Review of nanobody substitutions against a Synechococcus DUF1651 protein

The target was a DUF1651 domain-containing protein from an unclassified Synechococcus, or possibly one domain of it: MQDRSDLTTDRSLHQRGGEGWLVNGAQELVVQFRPFGAAPQSQWVELRTFRWVRPHLPVPQSQRRMPRSSAVDAWQHMLNLGWRRCAAPVR

The starting nanobody, numbered sequentially like the target, was: QVQLQESGGGLVQAGGSLRLSCAASGTISSIANAGWYRQAPGKERELVASILSTGKTNYADSVKGRFTISRDNAKNTVYLQMNSLKPEDTAVYYCAVLELYRDGGLVLGLYWGQGTQVTVSS

Predicted structure:
């Protein structure tokens, strides 16, 4: 839930994709898309990839960074390939 | 470095057929997770067809029964056979590939072609 601050860039990124978690159970993977950088309107997104084999916790595998527009395209393409949004698998 | 090249577009009469190809080059080991997208002028890009590593396919409602996605792993190529073409199918068609593994390592590579024009005249 967005707090009362006016961080409209975060809301826009969330609405178009490119922030959050995508899971593919058949591939045993979950990927976190998170903005990174010092500014609230970051132009970069970090993709953190975890191997996820139930009942175990996800295990970090790799990370990469890409421009925000590339991350939105990646997110949308992954959804079209059967990846789904999910809650963070670990707290 | 992986590159995707679409081909097979062109001008065709309504009711005709075209076969699009998307050839991957470089170190990509598999094109198992691929899709074809299209974008008409002034419209958003939309999914046309996808094929998963399992072989499962998915199609947009507007093309079901007319279009078939397939792949040839030996040629590292994905195809879109388009039959019974309609003027509404006019668009630039793009190939997209998700590469999960290369040489046993997880790479999560996301690749797009530059597009091929399909024009269907009435």
């Amino acid at each position: 839930m967005q707090d009362r601050s006016d961080l409209t860039t975060d809301r826009s990124l969330h609405q178009r994709g490119g922030e959050g978690w995508l899971v593919n159970g058949a591939q045993e993977l979950v990927v976190q898309f998170r903005p990174f950088g010092a500014a609230p309107q970051s132009q970069w997104v970090e993709l953190r990839t975890f191997r996820w084999v139930r009942p175990h916790l996800p295990v970090p595998q790799s990370q990469r960074r890409m421009p925000r527009s590339s991350a939105v395209d990646a997110w949308q393409h992954m959804l079209n390939l059967g990846w789904r949004r999910c809650a963070a698998p670990v707290r | 470095q992986v590159q995707l090249q679409e081909s097979g577009g062109g001008l065709v009469q309504a009711g005709g057929s075209l076969r699009l190809s998307c050839a991957a080059s470089g170190t990509i080991s598999s094109i198992a997770n691929a899709g074809w997208y299209r974008q008409a002028p002034g419209k958003e890009r939309e999914l046309v067809a996808s094929i998963l590593s399992t072989g499962k396919t998915n199609y947009a409602d507007s093309v079901k029964g007319r279009f078939t996605i397939s792949r040839d792993n030996a040629k590292n190529t994905v195809y879109l056979q388009m039959n019974s073409l309609k003027p509404e199918d006019t668009a630039v068609y793009y190939c997209a590939v998700l590469e999960l593994y290369r040489d046993g390592g997880l790479v999560l590579g996301l690749y797009w072609g530059q597009g091929t024009q399909v024009t269907v005249s009435s």

All structures and binding effects described here were predicted by computer, and none was measured.

The first variant combined L100K, L108I and L110I, and predicted binding deteriorated against the starting design. These substitutions added a positive charge to CDR3 and changed the branching of two hydrophobic side chains. Neither design could be placed reliably on the target, so contacts could not explain the decline.

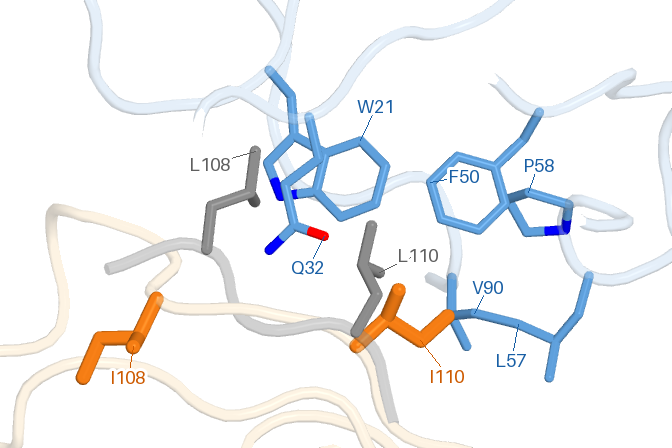
Binder L108I and L110I are shown with target W21, F50 and L57, the old binder laid onto the new pose, with old side chains gray, new ones orange and target residues blue. Only one of the repeated predictions is pictured each time, with dashes for its possible hydrogen bonds; the text counts only contacts that most of the models share.

For the Y101F variant, modelled binding deteriorated. This CDR3 substitution kept the aromatic ring and removed its hydroxyl, but with the binding mode uncertain before and after, no partner for that group could be identified.

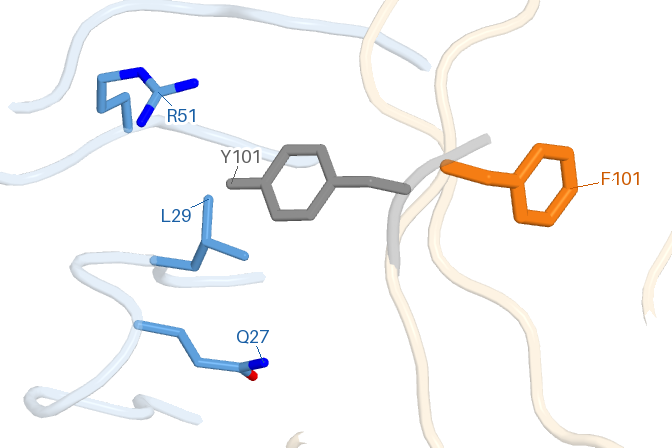
Binder Y101F is shown with target Q27, L29 and R51.

The variant with S53R, A96V and L98M was predicted to bind more loosely than the starting design. It put a long cationic side chain in CDR2 and reshaped two nonpolar residues in CDR3. Its placement remained unresolved, as did the cause of the loss.

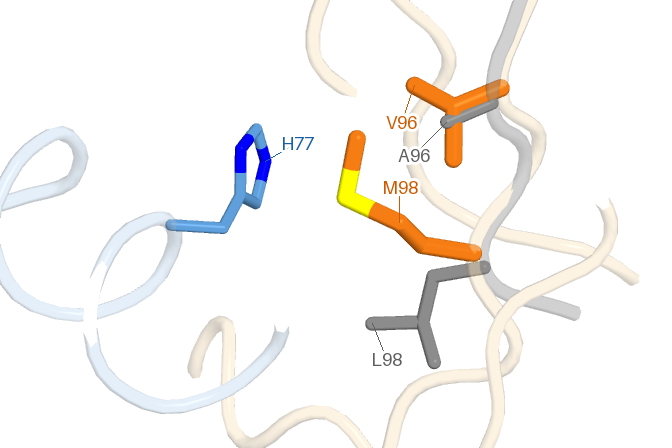
Binder A96V and L98M are shown with target H77, the old binder laid onto the new pose.

As far as predicted binding went, A96Y was about neutral. Exchanging a methyl group for a large aromatic side chain at the base of CDR3 produced no well-defined complex, and the starting design remained the current lead.

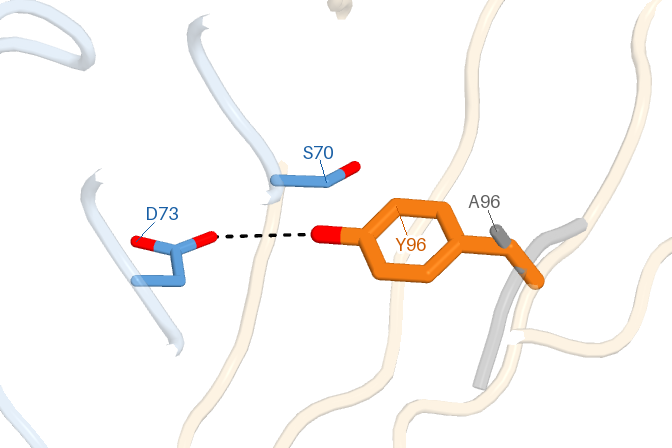
Binder A96Y is shown with target S70 and D73, the old binder laid onto the new pose.

With N33D, L98V and G105R, predicted affinity improved greatly, and this variant became the current lead. The nanobody now had a defined binding mode, in which D33 in CDR1 and V98 in CDR3 both rested against L81 on a target helix. Binder R105, also in CDR3, made no consistent contact. The shorter valine may have let the helix sit closer, but the substitutions arrived together and none could be credited alone.

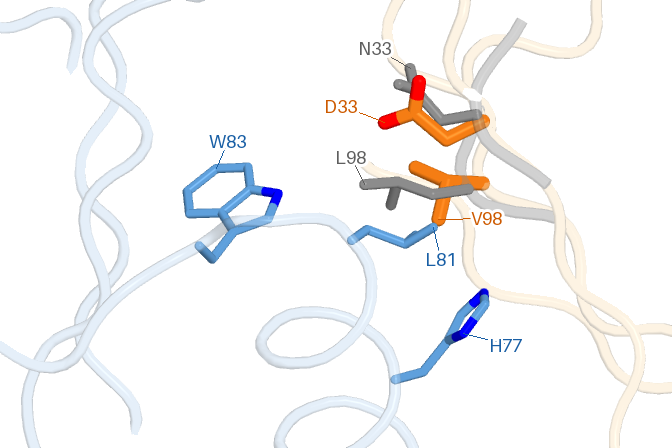
Binder N33D and L98V are shown with target H77, L81 and W83.

L106I improved predicted binding over the current lead and was carried forward. The CDR3 leucine had lain against target strand residues L29, T49 and Q61. Isoleucine kept L29 and Q61 and exchanged T49 for R51, while binder Y101 lost its hydrogen bond to that arginine. Branching closer to the backbone may have suited the strand surface well enough to outweigh the lost bond.

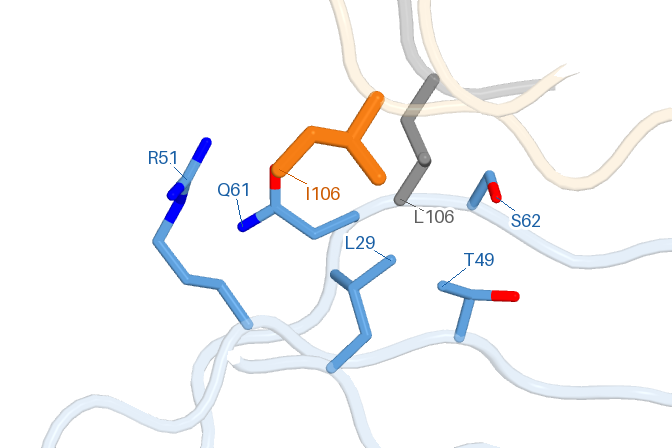
Binder L106I is shown with target L29, T49, R51 and Q61.

For the L110R variant, computed binding deteriorated sharply. Binder L110 in CDR3 had made a hydrophobic contact with M78 on the target helix, and with arginine the complex was no longer well defined. A long, charged side chain was presumably hard to accommodate against the methionine.

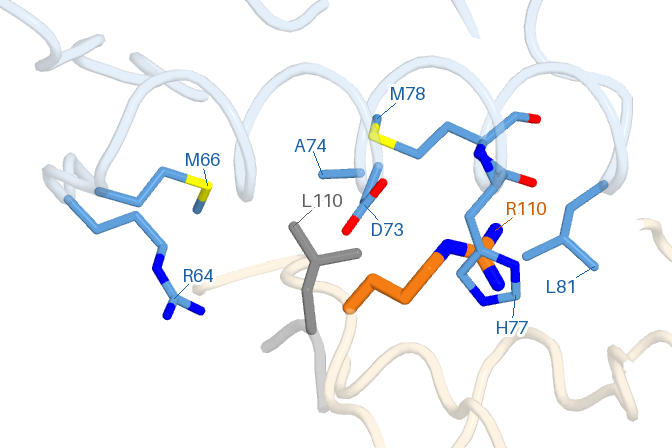
Binder L110R is shown with target R64, A74 and M78, the variant laid onto the earlier pose.

The variant combining D33T, V107Y and L110I was expected to bind far more loosely than the current lead. Previously, binder D33 had met target L81, binder V107 in CDR3 had grazed target S62, and binder L110 had met target M78. No reliable placement survived. The lost charge, the added aromatic bulk and the altered branching were all possible causes that this variant could not separate.

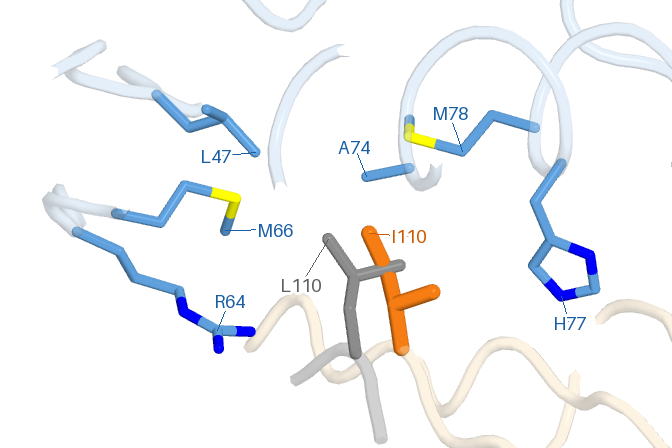
Binder L110I is shown with target A74, H77 and M78.

In terms of predicted binding, G35N, L52P and Y101F together were severely detrimental. Binder L52 in CDR2 had leaned on target L81, while binder G35 in CDR1 and Y101 in CDR3 had brushed target H77 and Q27, respectively. The binding mode became uncertain. Proline could have distorted CDR2, or asparagine crowded the space left by glycine, though the lost hydroxyl may also have mattered.

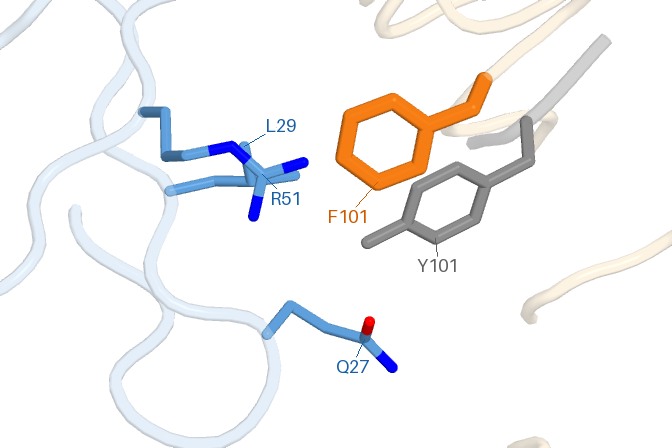
Binder Y101F is shown with target Q27, L29 and R51, the variant laid onto the earlier pose.

With D33V alone, predicted affinity worsened greatly. Aspartate had sat against target L81, and although valine might seem a natural partner for leucine, the variant had no dependable placement. That contact did not explain the loss. Both valine and the earlier threonine are uncharged and branch near the backbone, so CDR1 may have needed aspartate's charge or shape.

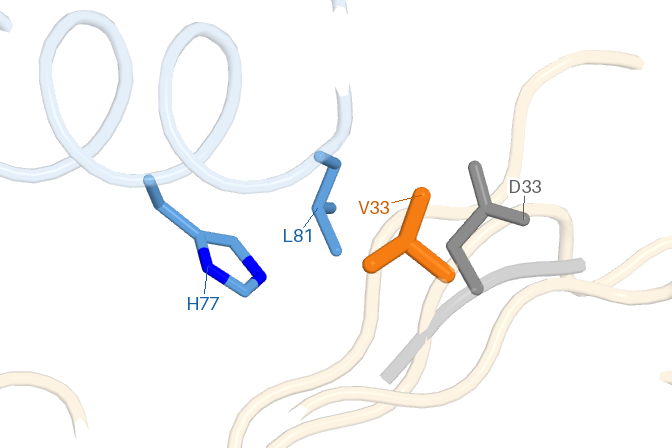
Binder D33V is shown with target H77 and L81, the variant laid onto the earlier pose.

A34M made predicted binding deteriorate steeply against the current lead. This CDR1 alanine had only skimmed target L81, yet methionine left the complex unresolved. The side chain here usually points into the nanobody core, so extra bulk may have displaced neighboring binding residues.

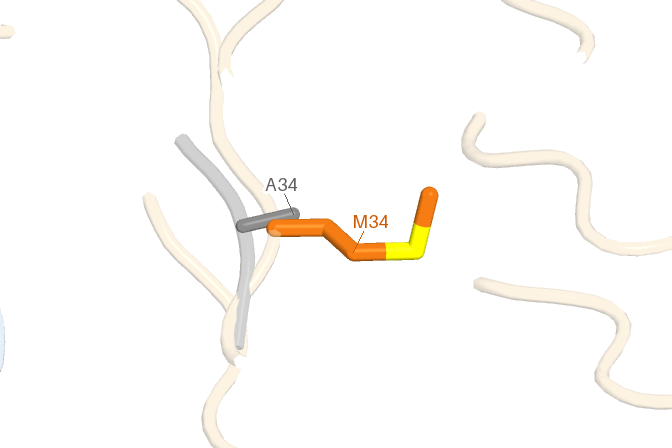
Binder A34M is shown laid onto the earlier pose, with no target residue close enough to draw.

For the S53D variant, modelled binding deteriorated. The CDR2 serine had made only slight contact with target Q27, whereas aspartate formed a hydrogen bond to it. The cost of drawing a charged group partly out of water may have exceeded what the new bond returned.

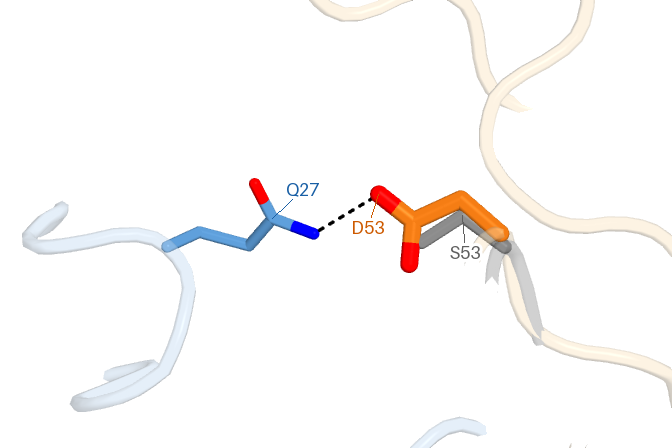
Binder S53D is shown with target Q27.

The variant with G35L, S50R and I106N was predicted to bind much more weakly than the current lead. Binder G35 had lightly touched target H77, and binder S50 in CDR2 had done the same at target N80 and L81. Both became bulky, while binder I106, which had covered target L29, R51 and Q61, became polar. The nanobody lost its defined position, perhaps through crowding at the helix, poorer packing on the strands, or both.

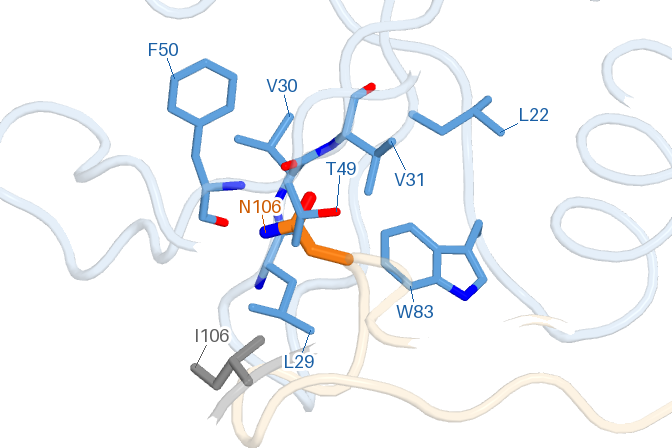
Binder I106N is shown with target L29, V31 and T49, the variant laid onto the earlier pose.

As far as predicted binding went, L108E was strongly detrimental. Binder L108 in CDR3 had bridged target V31 on a strand and M78 on the helix, with a backbone hydrogen bond to target R64. Glutamate gave no reliable complex, plausibly because a carboxylate is costly to bury between nonpolar side chains.

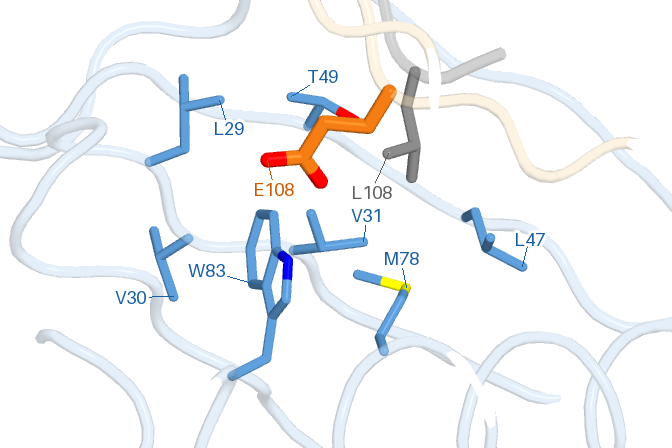
Binder L108E is shown with target V31, M78 and W83, the variant laid onto the earlier pose.

With L108Y, expected affinity worsened greatly. Tyrosine offered ample nonpolar surface for target V31 and M78, but the binding mode seen with leucine was no longer clear. Its rigid ring may have been too large, or its hydroxyl unsuited to the site.

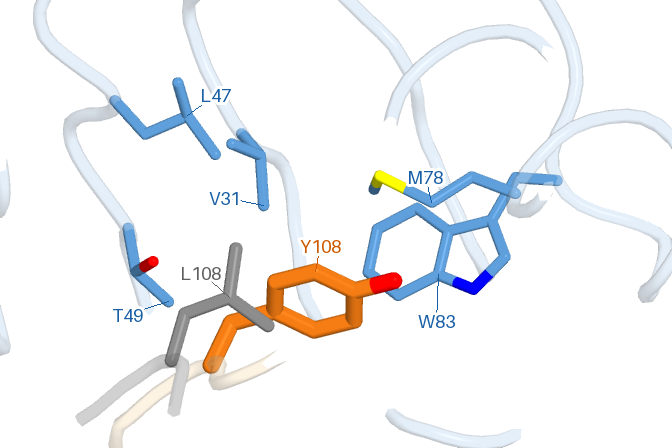
Binder L108Y is shown with target V31, L47, T49, M78 and W83.

Y101D left predicted binding far below that of the current lead. The tyrosine had only grazed target Q27, too slight a contact to explain why the variant could no longer be placed. Since phenylalanine had also fared poorly here, the ring and its hydroxyl may both have helped to shape CDR3.

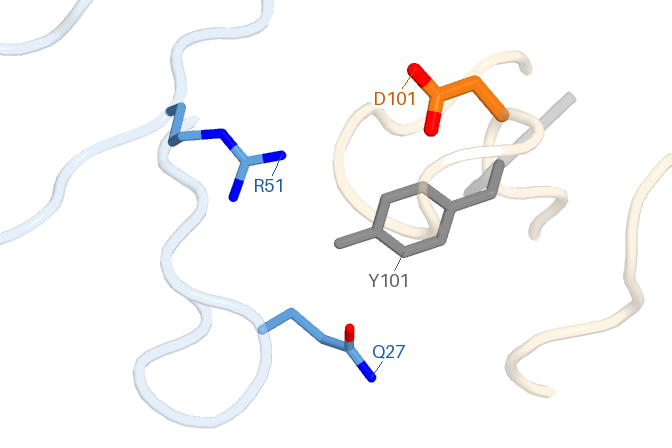
Binder Y101D is shown with target Q27 and R51, the variant laid onto the earlier pose.

For the L108S variant, computed binding deteriorated sharply. Serine was probably too short and polar to span target V31 and M78, and the placement again became uncertain. Taken together, the replacements tried here suggested that this site needed both leucine's shape and its hydrophobicity.

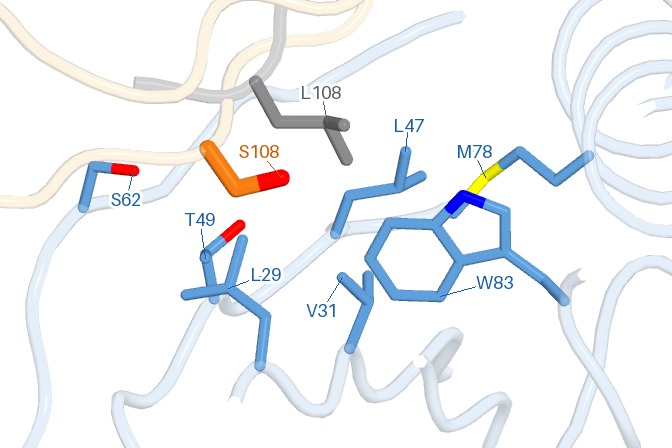
Binder L108S is shown with target V31, L47, M78 and W83.

The L110V variant was predicted to bind more tightly than the current lead and replaced it. Leucine had rested on target M78, whereas valine sat against A74, one helical turn away, and binder A96 gained a backbone hydrogen bond to target H77. The smaller nonpolar side chain may have let the base of CDR3 settle closer to the helix.

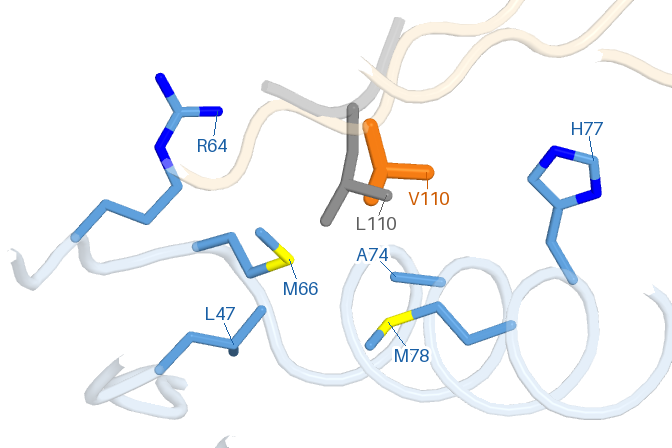
Binder L110V is shown with target A74, H77 and M78.

In terms of predicted binding, G109S was severely detrimental. This CDR3 glycine had only brushed target R64, but with serine the complex became ill defined. Glycine may have allowed a backbone shape or close approach that positioned binder L108 and V110 on either side.

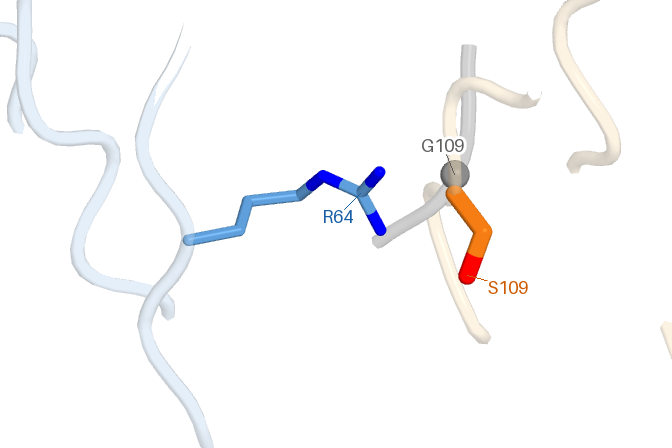
Binder G109S is shown with target R64.

The best design overall, predicted to bind far better than the start and with a well-defined interface, carried N33D, L98V, G105R, L106I and L110V: QVQLQESGGGLVQAGGSLRLSCAASGTISSIADAGWYRQAPGKERELVASILSTGKTNYADSVKGRFTISRDNAKNTVYLQMNSLKPEDTAVYYCAVVELYRDGRIVLGVYWGQGTQVTVSS

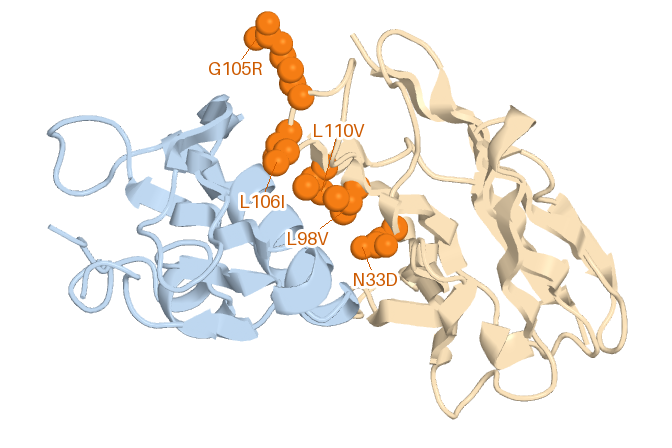
The final complex is shown with the target pale blue, the binder pale orange and the side chains that differ from the start as orange spheres.

The predictions favored a binder that covered the target helix and adjacent strands with closely fitting aliphatic side chains from CDR3. That meant leucine at binder position 108 between target V31 and M78, isoleucine at 106 over target L29, R51 and Q61, and valine at 110 against target A74. Backbone hydrogen bonds joined binder L108 to target R64 and binder A96 to target H77, while binder D33, L52 and V98 surrounded target L81 and binder L100 met target Q27.

The nanobody framework, which was never varied, completed the modelled interface. Its Y37 formed hydrogen bonds to target H77 and N80, its R45 made a salt bridge with target D73, and its L47 and W112 lay along the same helix.

The predictions also favored keeping binder D33, A34, S53, Y101 and G109, even where their contacts were slight. They argued against charged, polar or aromatic side chains at binder position 108, arginine at 110, and added bulk at 34 or 109. Enlarging binder G35 or S50, putting proline at 52 and making 106 polar were suspect too, although each was tried only alongside other substitutions.